Interviewer: The target is a VPS9 domain-containing protein from Paramecium, possibly just one domain of it.

Target sequence: MEELQVYEEMIKLKQNITLNELGAEQVFWLSEKKDPYSQVILQLNYIYKQICPVKKFELIGKLKYTICKCLDEYYSEHPMEKQKGIQVDSDHFLIILIYTLIRQNQPNFLIHLKFIQFTMSKEIEIDRGQNSWVFVSLLAAVTQIQEKDMCRDNLQNCLETVIQSQYIVEGI

Starting minibinder sequence: SLSEEEEELEELIKAFYEAEEKNYKSFENGEISPDKKKEIDEILDIIKKELNEILDSIEESEKKE

In silico complex, binder last:
């Protein structure tokens, strides 16, 4: 599968990419932490190892909570007045997913996501809840990793493209 | 647990065969293009290989008991 080969190649090429290089604001770099967002990487690996696609989809829906938990734990240990009420916008959510997917380093995860997309398309479309939004964001992240030039300005375009692909039966 | 893994495996097998049927019917009904069907065929081939590896792993474990 050509897309899988591209994804694997891009993960390898980008293996040392930093949050700064991805365009994240400094508040999200977690500079005092050796392994920023390690809990997200562990969650991605746990999701990868699940056999059942429904269980994978449910666990995917918890990724935003895990990201928020990483931030809450970091700033509880490194209090800064400027950082009160840190909100993770859609751009930073996508950037953090990209960062952690690269470090997960599991090219076949792309296939698992595509299988979920195909088999659970009605559930994703009808639910429109947090699980669906996180899943679509994860699809956008794997798509963005495949681009040679990742640019923060194009992240919303990538998300829009994946939303269109997810909710439209293509090829009629 | 092994029993838990077997139940999840049965759910994956069911999801796989439902996906194969959906892919076939969607193409027959003109709901997906030949290019989209080819993409889904390739995804399902990789999932099938993973499923067979899980089945082989279980079979190998049962021999050691």
């Amino acid at each position: 599968m050509e897309e899988l080969q591209v994804y694997e190649e891009m993960i390898k090429l980008k293996q040392n990419i930093t949050l700064n290089e991805l365009g994240a604001e400094q508040v999200f770099w977690l500079s005092e932490k050796k392994d920023p967002y390690s809990q997200v990487i562990l969650q991605l690996n746990y999701i990868y190892k699940q056999i059942c696609p429904v269980k994978k989809f449910e666990l995917i829906g918890k990724l935003k909570y895990t990201i928020c938990k990483c931030l809450d734990e970091y700033y509880s240990e490194h209090p800064m007045e400027k950082q009160k009420g840190i909100q993770v916008d859609s751009d930073h959510f996508l950037i953090i997913l990209i960062y952690t997917l690269i470090r997960q380093n599991q090219p076949n995860f792309l296939i698992h996501l595509k299988f979920i997309q195909f088999t659970m398309s009605k559930e994703i479309e009808i639910d429109r809840g947090q699980n669906s939004w996180v899943f679509v964001s994860l699809l956008a992240a794997v798509t963005q990793i495949q681009e040679k030039d990742m640019c923060r300005d194009n992240l919303q375009n990538c998300l829009e493209t994946v939303i269109q692909s997810q909710y439209i039966v293509e090829g009629i | 647990s092994l029993s838990e893994e077997e139940e999840e495996l049965e759910e994956l097998i069911k999801a796989f065969y439902e996906a194969e049927e959906k892919n076939y019917k969607s193409f027959e009904n003109g709901e997906i293009s030949p290019d989209k069907k080819k993409e889904i065929d390739e995804i399902l081939d990789i999932i099938k290989k993973e499923l067979n590896e899980i089945l082989d792993s279980i079979e190998e474990s049962e021999k050691k008991e």

Designer: Every structure and outcome here comes from computation, not from an assay.

Interviewer: What happens to target engagement if the binder takes leucine 12 to arginine, phenylalanine 16 to glutamate, isoleucine 32 to valine and isoleucine 40 to proline?

Designer: Far weaker engagement is predicted, with no reliable bound structure. Leu12, in the binder's first helix, lies against the target's Ile51, Pro53 and Phe115, and Ile40, in the second, meets target Phe118. The other two sites only graze the target. Charge on a greasy patch or proline in a helix could each be responsible.

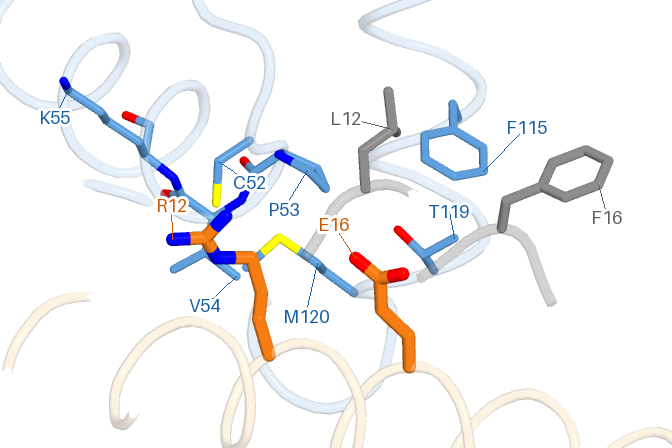
Leucine 12 to arginine and phenylalanine 16 to glutamate, overlaid on the earlier pose near target Pro53 and Phe115, with old side chains gray, new ones orange and target residues blue. These views use one predicted model apiece and draw its polar contacts as dashes; some don't hold up in repeat predictions, and the text doesn't count them.

Interviewer: After alanine 19 to serine, does the binder bind more or less avidly?

Designer: Neither; predicted binding looks unchanged. Serine rests on target Phe118 as alanine does, so this first-helix site seems to tolerate a small hydroxyl. The starting design remains our reference, the best so far.

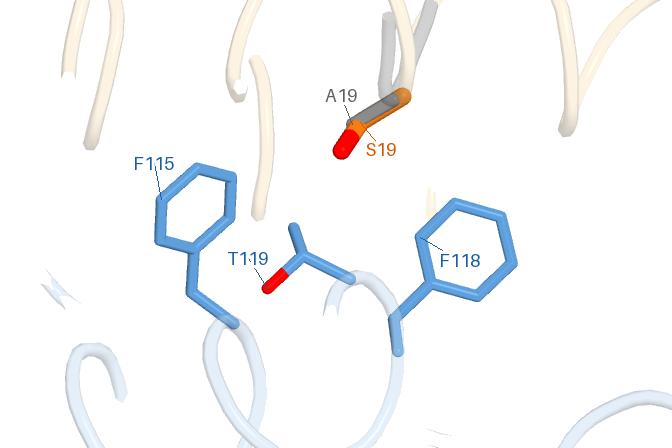
Alanine 19 to serine, with target Phe115, Phe118 and Thr119.

Interviewer: How do glutamate 11 to glycine, phenylalanine 16 to isoleucine, alanine 19 to glycine and isoleucine 43 to valine alter the interaction?

Designer: They leave the modelled interaction about the same, so none is kept. The glycines loosen contact with target Cys52 and Phe118, while Ile16 settles against target Phe115. Val43, in the second helix, still reaches the target's Met1, Lys114 and Phe115. Small gains and losses may cancel.

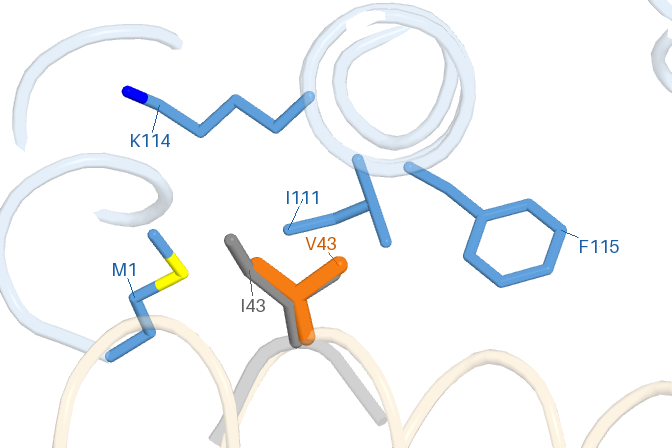
Isoleucine 43 to valine, with target Met1, Ile111, Lys114 and Phe115.

Interviewer: How does binding change with glutamate 8 to alanine, leucine 12 to arginine, lysine 36 to threonine and isoleucine 40 to tyrosine?

Designer: Predicted binding erodes badly, and no dependable complex emerges. Alanine cannot make Glu8's salt bridge to target Lys55, arginine again puts charge on a hydrophobic patch, and tyrosine may crowd target Phe118. Lys36 is peripheral, but I can't single out a cause.

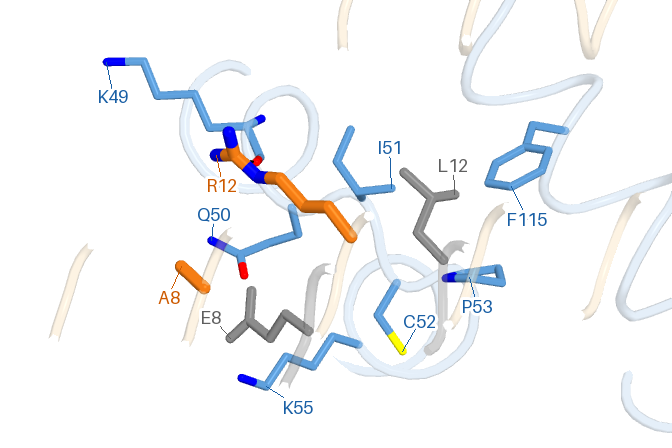
Leucine 12 to arginine and glutamate 8 to alanine, with target Ile51, Pro53, Lys55 and Phe115.

Interviewer: Does glutamate 50 to glutamine improve binding, or is it a liability?

Designer: It's a large predicted liability here. Glutamine keeps this second-helix residue's hydrogen bond to target His112 but no longer packs against the ring, and binder Ala15 loses target Phe115. The charge may help seat the binder, though these shifts hardly explain so large a drop.

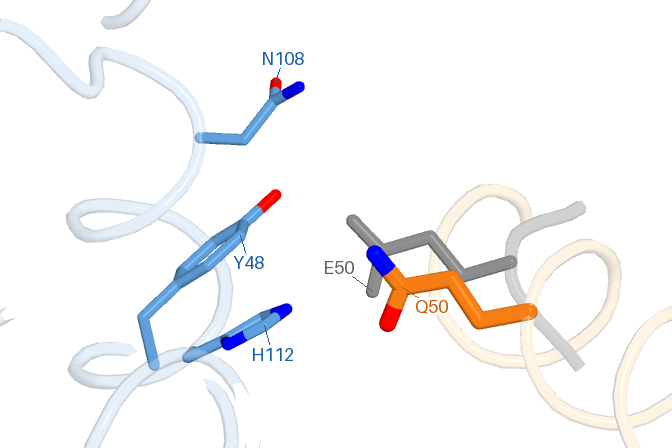
Glutamate 50 to glutamine, with target Tyr48, Asn108 and His112.

Interviewer: What do you predict for leucine 12 to histidine, isoleucine 40 to serine, isoleucine 43 to phenylalanine and isoleucine 47 to tyrosine?

Designer: Probably much weaker engagement, with no trustworthy placement on the target. The original aliphatic side chains together cover the target's Ile51, Ile111, Phe115 and Phe118. Rings and polar groups plausibly spoil that close, oily fit.

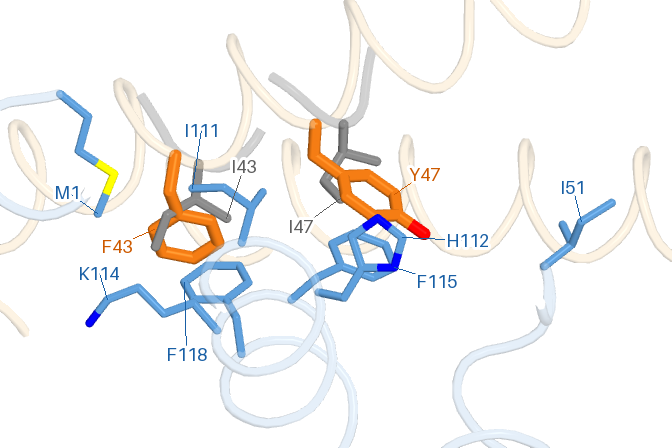
Isoleucine 43 to phenylalanine and isoleucine 47 to tyrosine, with target Ile111, Phe115 and Phe118.

Interviewer: Is binding more or less avid after leucine 9 to lysine, serine 33 to alanine, isoleucine 47 to valine and isoleucine 54 to valine?

Designer: Much less avid, by prediction. Val47 keeps target Phe115 but loses Ile111, Val54 no longer reaches target Ile51, and positions 9 and 33 lose their glancing contacts. Binder Leu12 and Ala15 also leave target Phe115, and Glu8 leaves target Ile51. Shorter side chains may loosen the whole hydrophobic seam.

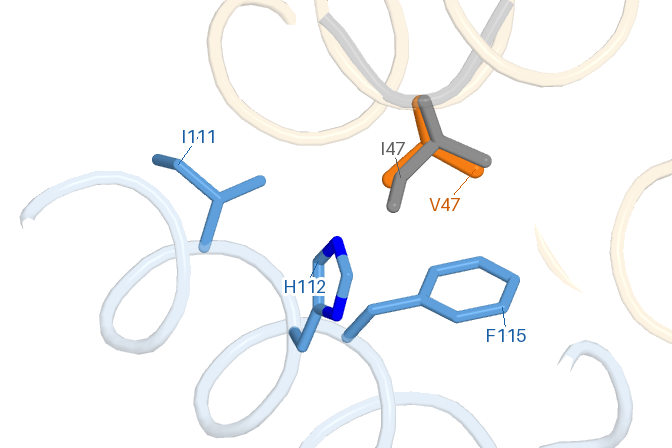
Isoleucine 47 to valine, with target Ile111, His112 and Phe115.

Interviewer: How does glutamate 62 to lysine alter the interaction?

Designer: The modelled interaction is enhanced, and this variant becomes the reference. The site is near the end of the binder's second helix, and neither side chain holds any lasting contact with the target, so contacts don't explain the gain. Making a very acidic binder less negative might help indirectly.

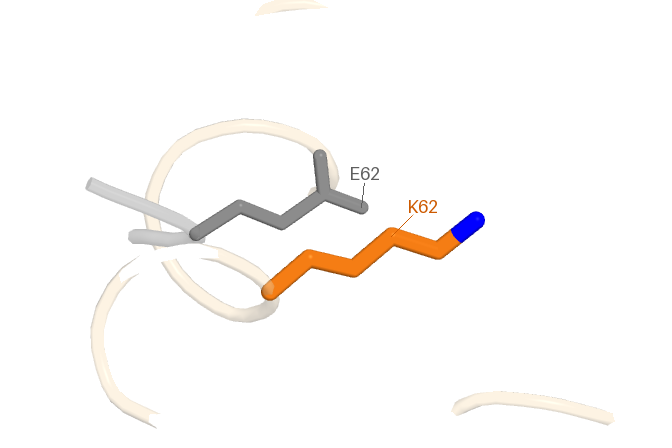
Glutamate 62 to lysine, with no target residue near enough to draw.

Interviewer: Starting from there, what do glutamate 8 to aspartate, phenylalanine 16 to leucine, glutamate 42 to valine and glutamate 50 to glutamine do?

Designer: They leave predicted binding about as it is, and aren't retained. Asp8 preserves the salt bridge and also packs against target Lys55, Leu16 gains target Phe115, and Val42 keeps target Met1. Target Ile51 trades binder Glu5 for Leu9. Gln50 again keeps only its hydrogen bond to target His112, so its earlier cost seems to depend on the surrounding sequence.

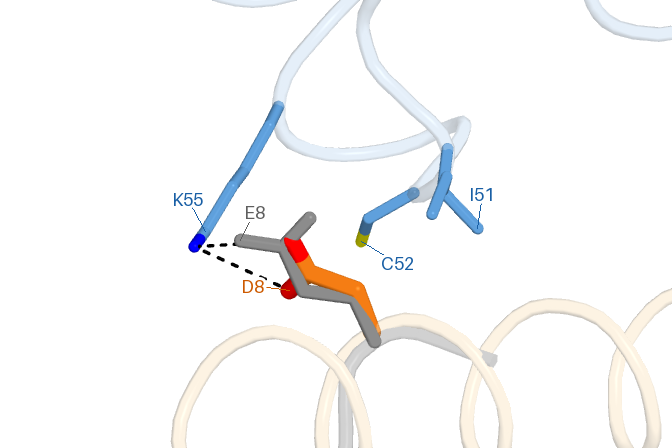
Glutamate 8 to aspartate, with target Ile51, Cys52 and Lys55.

Interviewer: Are glutamate 8 to leucine, glutamate 11 to tryptophan, asparagine 23 to tyrosine and isoleucine 43 to tryptophan a help or a liability?

Designer: A severe predicted liability, leaving no credible bound arrangement. Leucine gives up the salt bridge to target Lys55. Large rings replace side chains lying against target Cys52, Phe118 and, at position 43, Ile111 and Phe115. They may simply not fit.

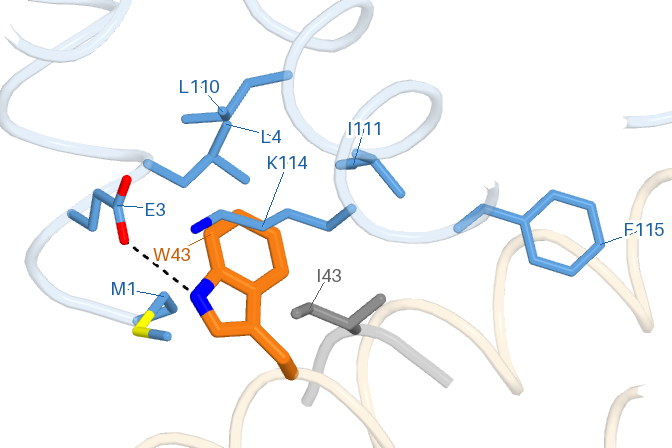
Isoleucine 43 to tryptophan, with target Met1, Ile111, Lys114 and Phe115.

Interviewer: What follows from glutamate 31 to serine, isoleucine 32 to threonine, glutamate 42 to glutamine and isoleucine 47 to leucine?

Designer: Engagement is expected to be far weaker. The binder's loop, at 31 and 32, loses its light hold around target Glu170. Yet Gln42 still meets target Met1, and Leu47 still meets target Ile111 and Phe115. Leucine's different branching could matter, but the contacts give no clear explanation.

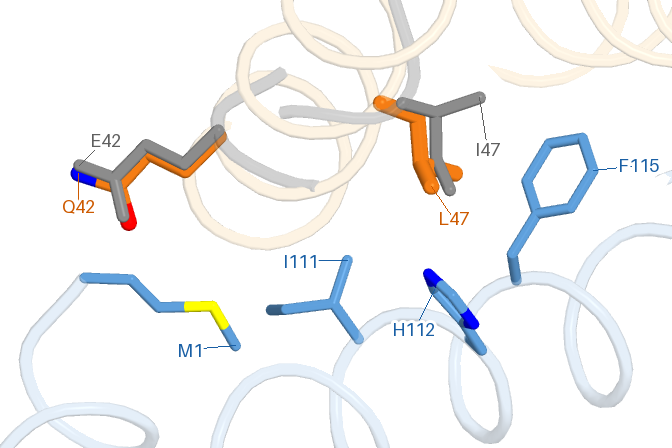
Isoleucine 47 to leucine and glutamate 42 to glutamine, with target Met1, Ile111 and Phe115.

Interviewer: Does phenylalanine 16 to isoleucine, on its own, make binding more or less avid?

Designer: Apparently neither, in the prediction, so the reference stands. Isoleucine packs against target Phe115, which phenylalanine only brushes. Binder Leu9 gains target Ile51 while Leu12 loses target Pro53, suggesting the packing is merely redistributed.

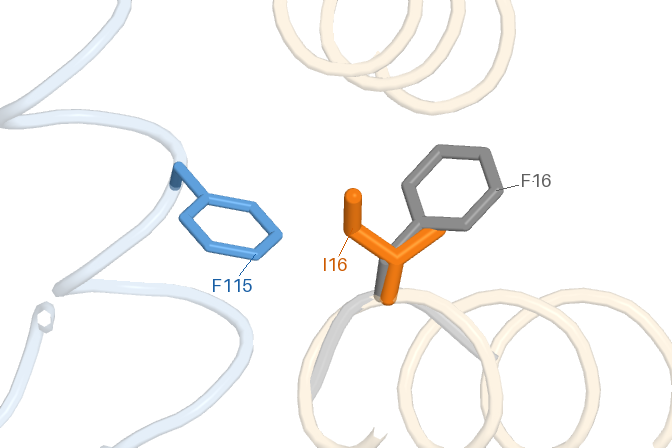
Phenylalanine 16 to isoleucine, with target Phe115.

Interviewer: How is the interaction altered by glutamate 5 to phenylalanine, glutamate 11 to tryptophan, alanine 19 to valine and lysine 22 to isoleucine?

Designer: The computed interaction is greatly diminished. Phe5 keeps target Ile51, while Trp11 and Val19 reach additional target residues. But Lys22's hydrogen bonds to the target's Phe118 backbone and Ser121 vanish, and Ile22 meets target Ile172 instead. Binder Ala15 and Ile43 lose target Phe115, with Ile43 shifting to Phe118 as Asn23 leaves it. The added bulk may displace the central packing.

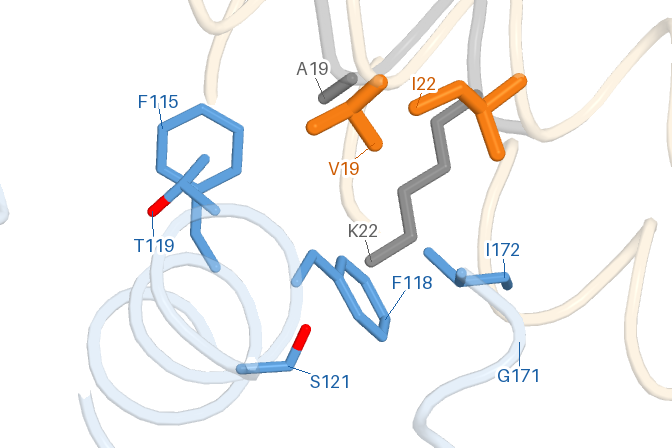
Alanine 19 to valine and lysine 22 to isoleucine, with target Phe118, Thr119, Ser121 and Ile172.

Interviewer: What about lysine 22 to glycine, glutamate 31 to aspartate, glutamate 42 to lysine and glutamate 50 to arginine?

Designer: They sharply erode predicted binding, and the binder finds no convincing position. Glycine removes Lys22's side-chain hydrogen bonds, while charges reverse beside target Met1 and His112. The loop mutation is conservative. Disturbing polar contacts on both helices may be too much.

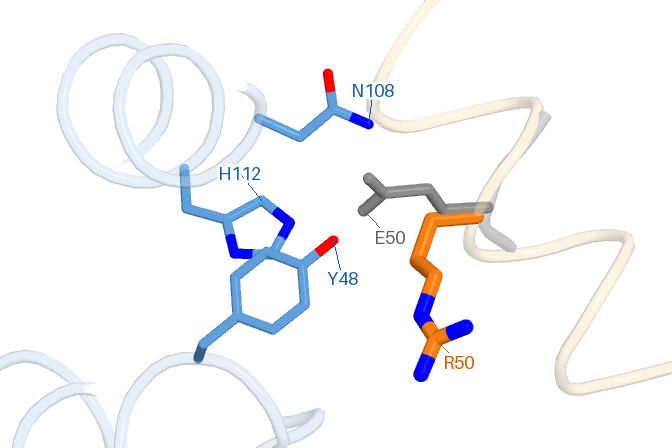
Glutamate 50 to arginine, overlaid on the earlier pose, with target Tyr48, Asn108 and His112.

Interviewer: Do glutamate 11 to glycine, lysine 22 to alanine, isoleucine 32 to valine and glutamate 50 to glutamine help or hurt?

Designer: They're predicted to hurt badly, again without a reliable complex. Gly11 and Gln50 have each appeared in a neutral variant, which casts suspicion on alanine's inability to make Lys22's hydrogen bonds. But Gln50 is also costly alone, so the blame stays uncertain.

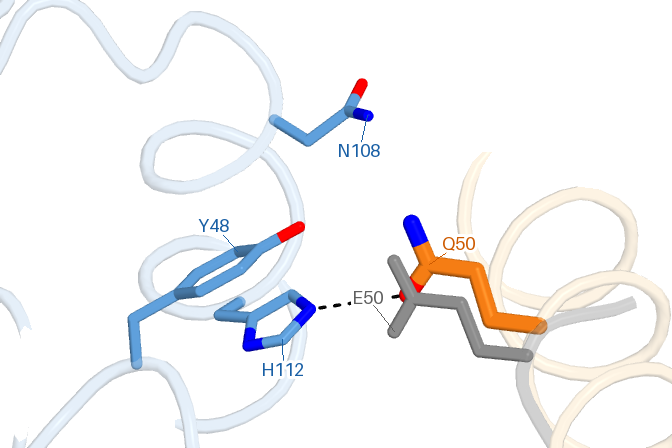
Glutamate 50 to glutamine, with target Tyr48, Asn108 and His112.

Interviewer: What is the consequence of leucine 44 to isoleucine?

Designer: Much weaker predicted engagement. Leu44, in the second helix, reaches target Phe115; isoleucine makes no lasting target contact, and binder Glu5 loses target Ile51. The two side chains are isomers, so shape probably matters: branching next to the backbone may keep isoleucine from reaching the ring.

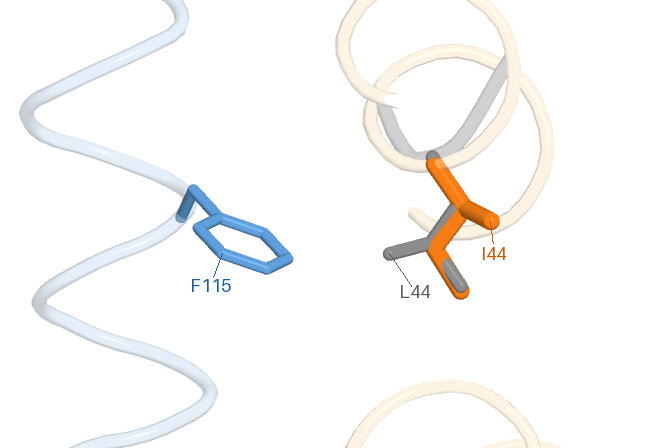
Leucine 44 to isoleucine, with target Phe115.

Interviewer: Is the binder more or less avid with serine 3 to proline, glutamate 5 to arginine, glutamate 8 to aspartate and lysine 63 to alanine?

Designer: More avid, the prediction suggests, and this variant becomes the reference. Arg5 lies against target Ile51 as glutamate does. Asp8 keeps the target's Ile51, Cys52 and the Lys55 salt bridge, and adds packing against that lysine. Positions 3 and 63 stay clear of the target, though proline often suits a helix's first turn. Asp8 also appears in a neutral variant, and no one mutation can take the credit.

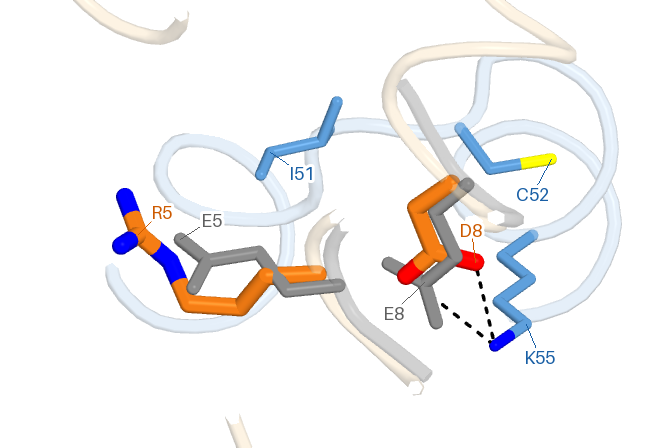
Glutamate 8 to aspartate and glutamate 5 to arginine, with target Ile51, Cys52 and Lys55.

Interviewer: How does isoleucine 47 to asparagine alter the interaction?

Designer: The modelled interaction is greatly diminished. Asparagine still touches target Phe115 and makes a hydrogen bond to the target's Ile111 backbone, but both it and binder Ile43 lose their packing on Ile111. A hydrogen bond seems poor compensation for burying an amide among hydrophobic groups.

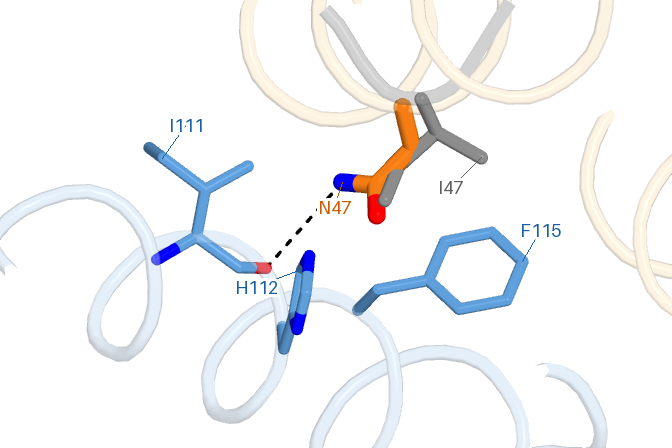
Isoleucine 47 to asparagine, with target Ile111, His112 and Phe115.

Interviewer: Which design comes out best overall?

Designer: The one carrying glutamate 62 to lysine, serine 3 to proline, glutamate 5 to arginine, glutamate 8 to aspartate and lysine 63 to alanine. Its interface is confidently modelled, and it is predicted to bind better than the start.

Final sequence: SLPEREEDLEELIKAFYEAEEKNYKSFENGEISPDKKKEIDEILDIIKKELNEILDSIEESKAKE

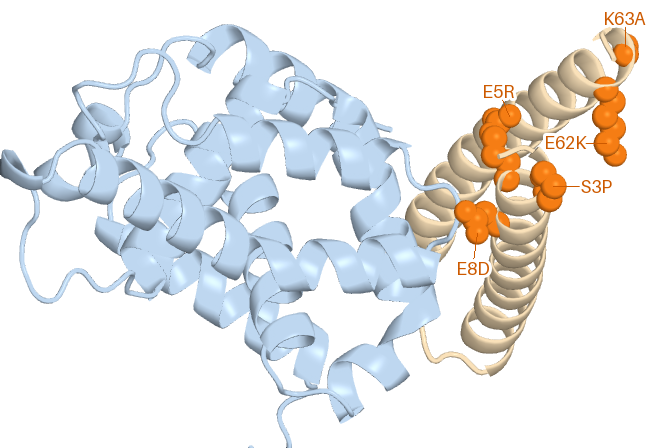
The final complex, with the target pale blue, the binder pale orange and side chains that differ from the start as orange spheres.

Interviewer: So what does this target want from a binder?

Designer: The predictions favor closely fitted aliphatic side chains over the target's Ile51, Ile111, Phe115 and Phe118. Binder Leu44 and Ile47 have the clearest support, since a single substitution at either is very costly. Leu12, Ile40, Ile43 and Ile54 complete that surface, though they are only tested in combinations. Small residues fit at 15 and 19, and position 16 accepts several hydrophobic shapes.

Around this core, the predictions favor an acid at binder position 8 for target Lys55, lysine at 22 for the target's Phe118 backbone and Ser121, and, depending on context, glutamate at 50 for target His112. The predicted gains come from mutations toward the binder's ends that leave the core intact. What to avoid is charge, polar groups or large rings in that core, losing Lys22's hydrogen bonds, and assuming that one branched hydrophobic residue can stand in for another.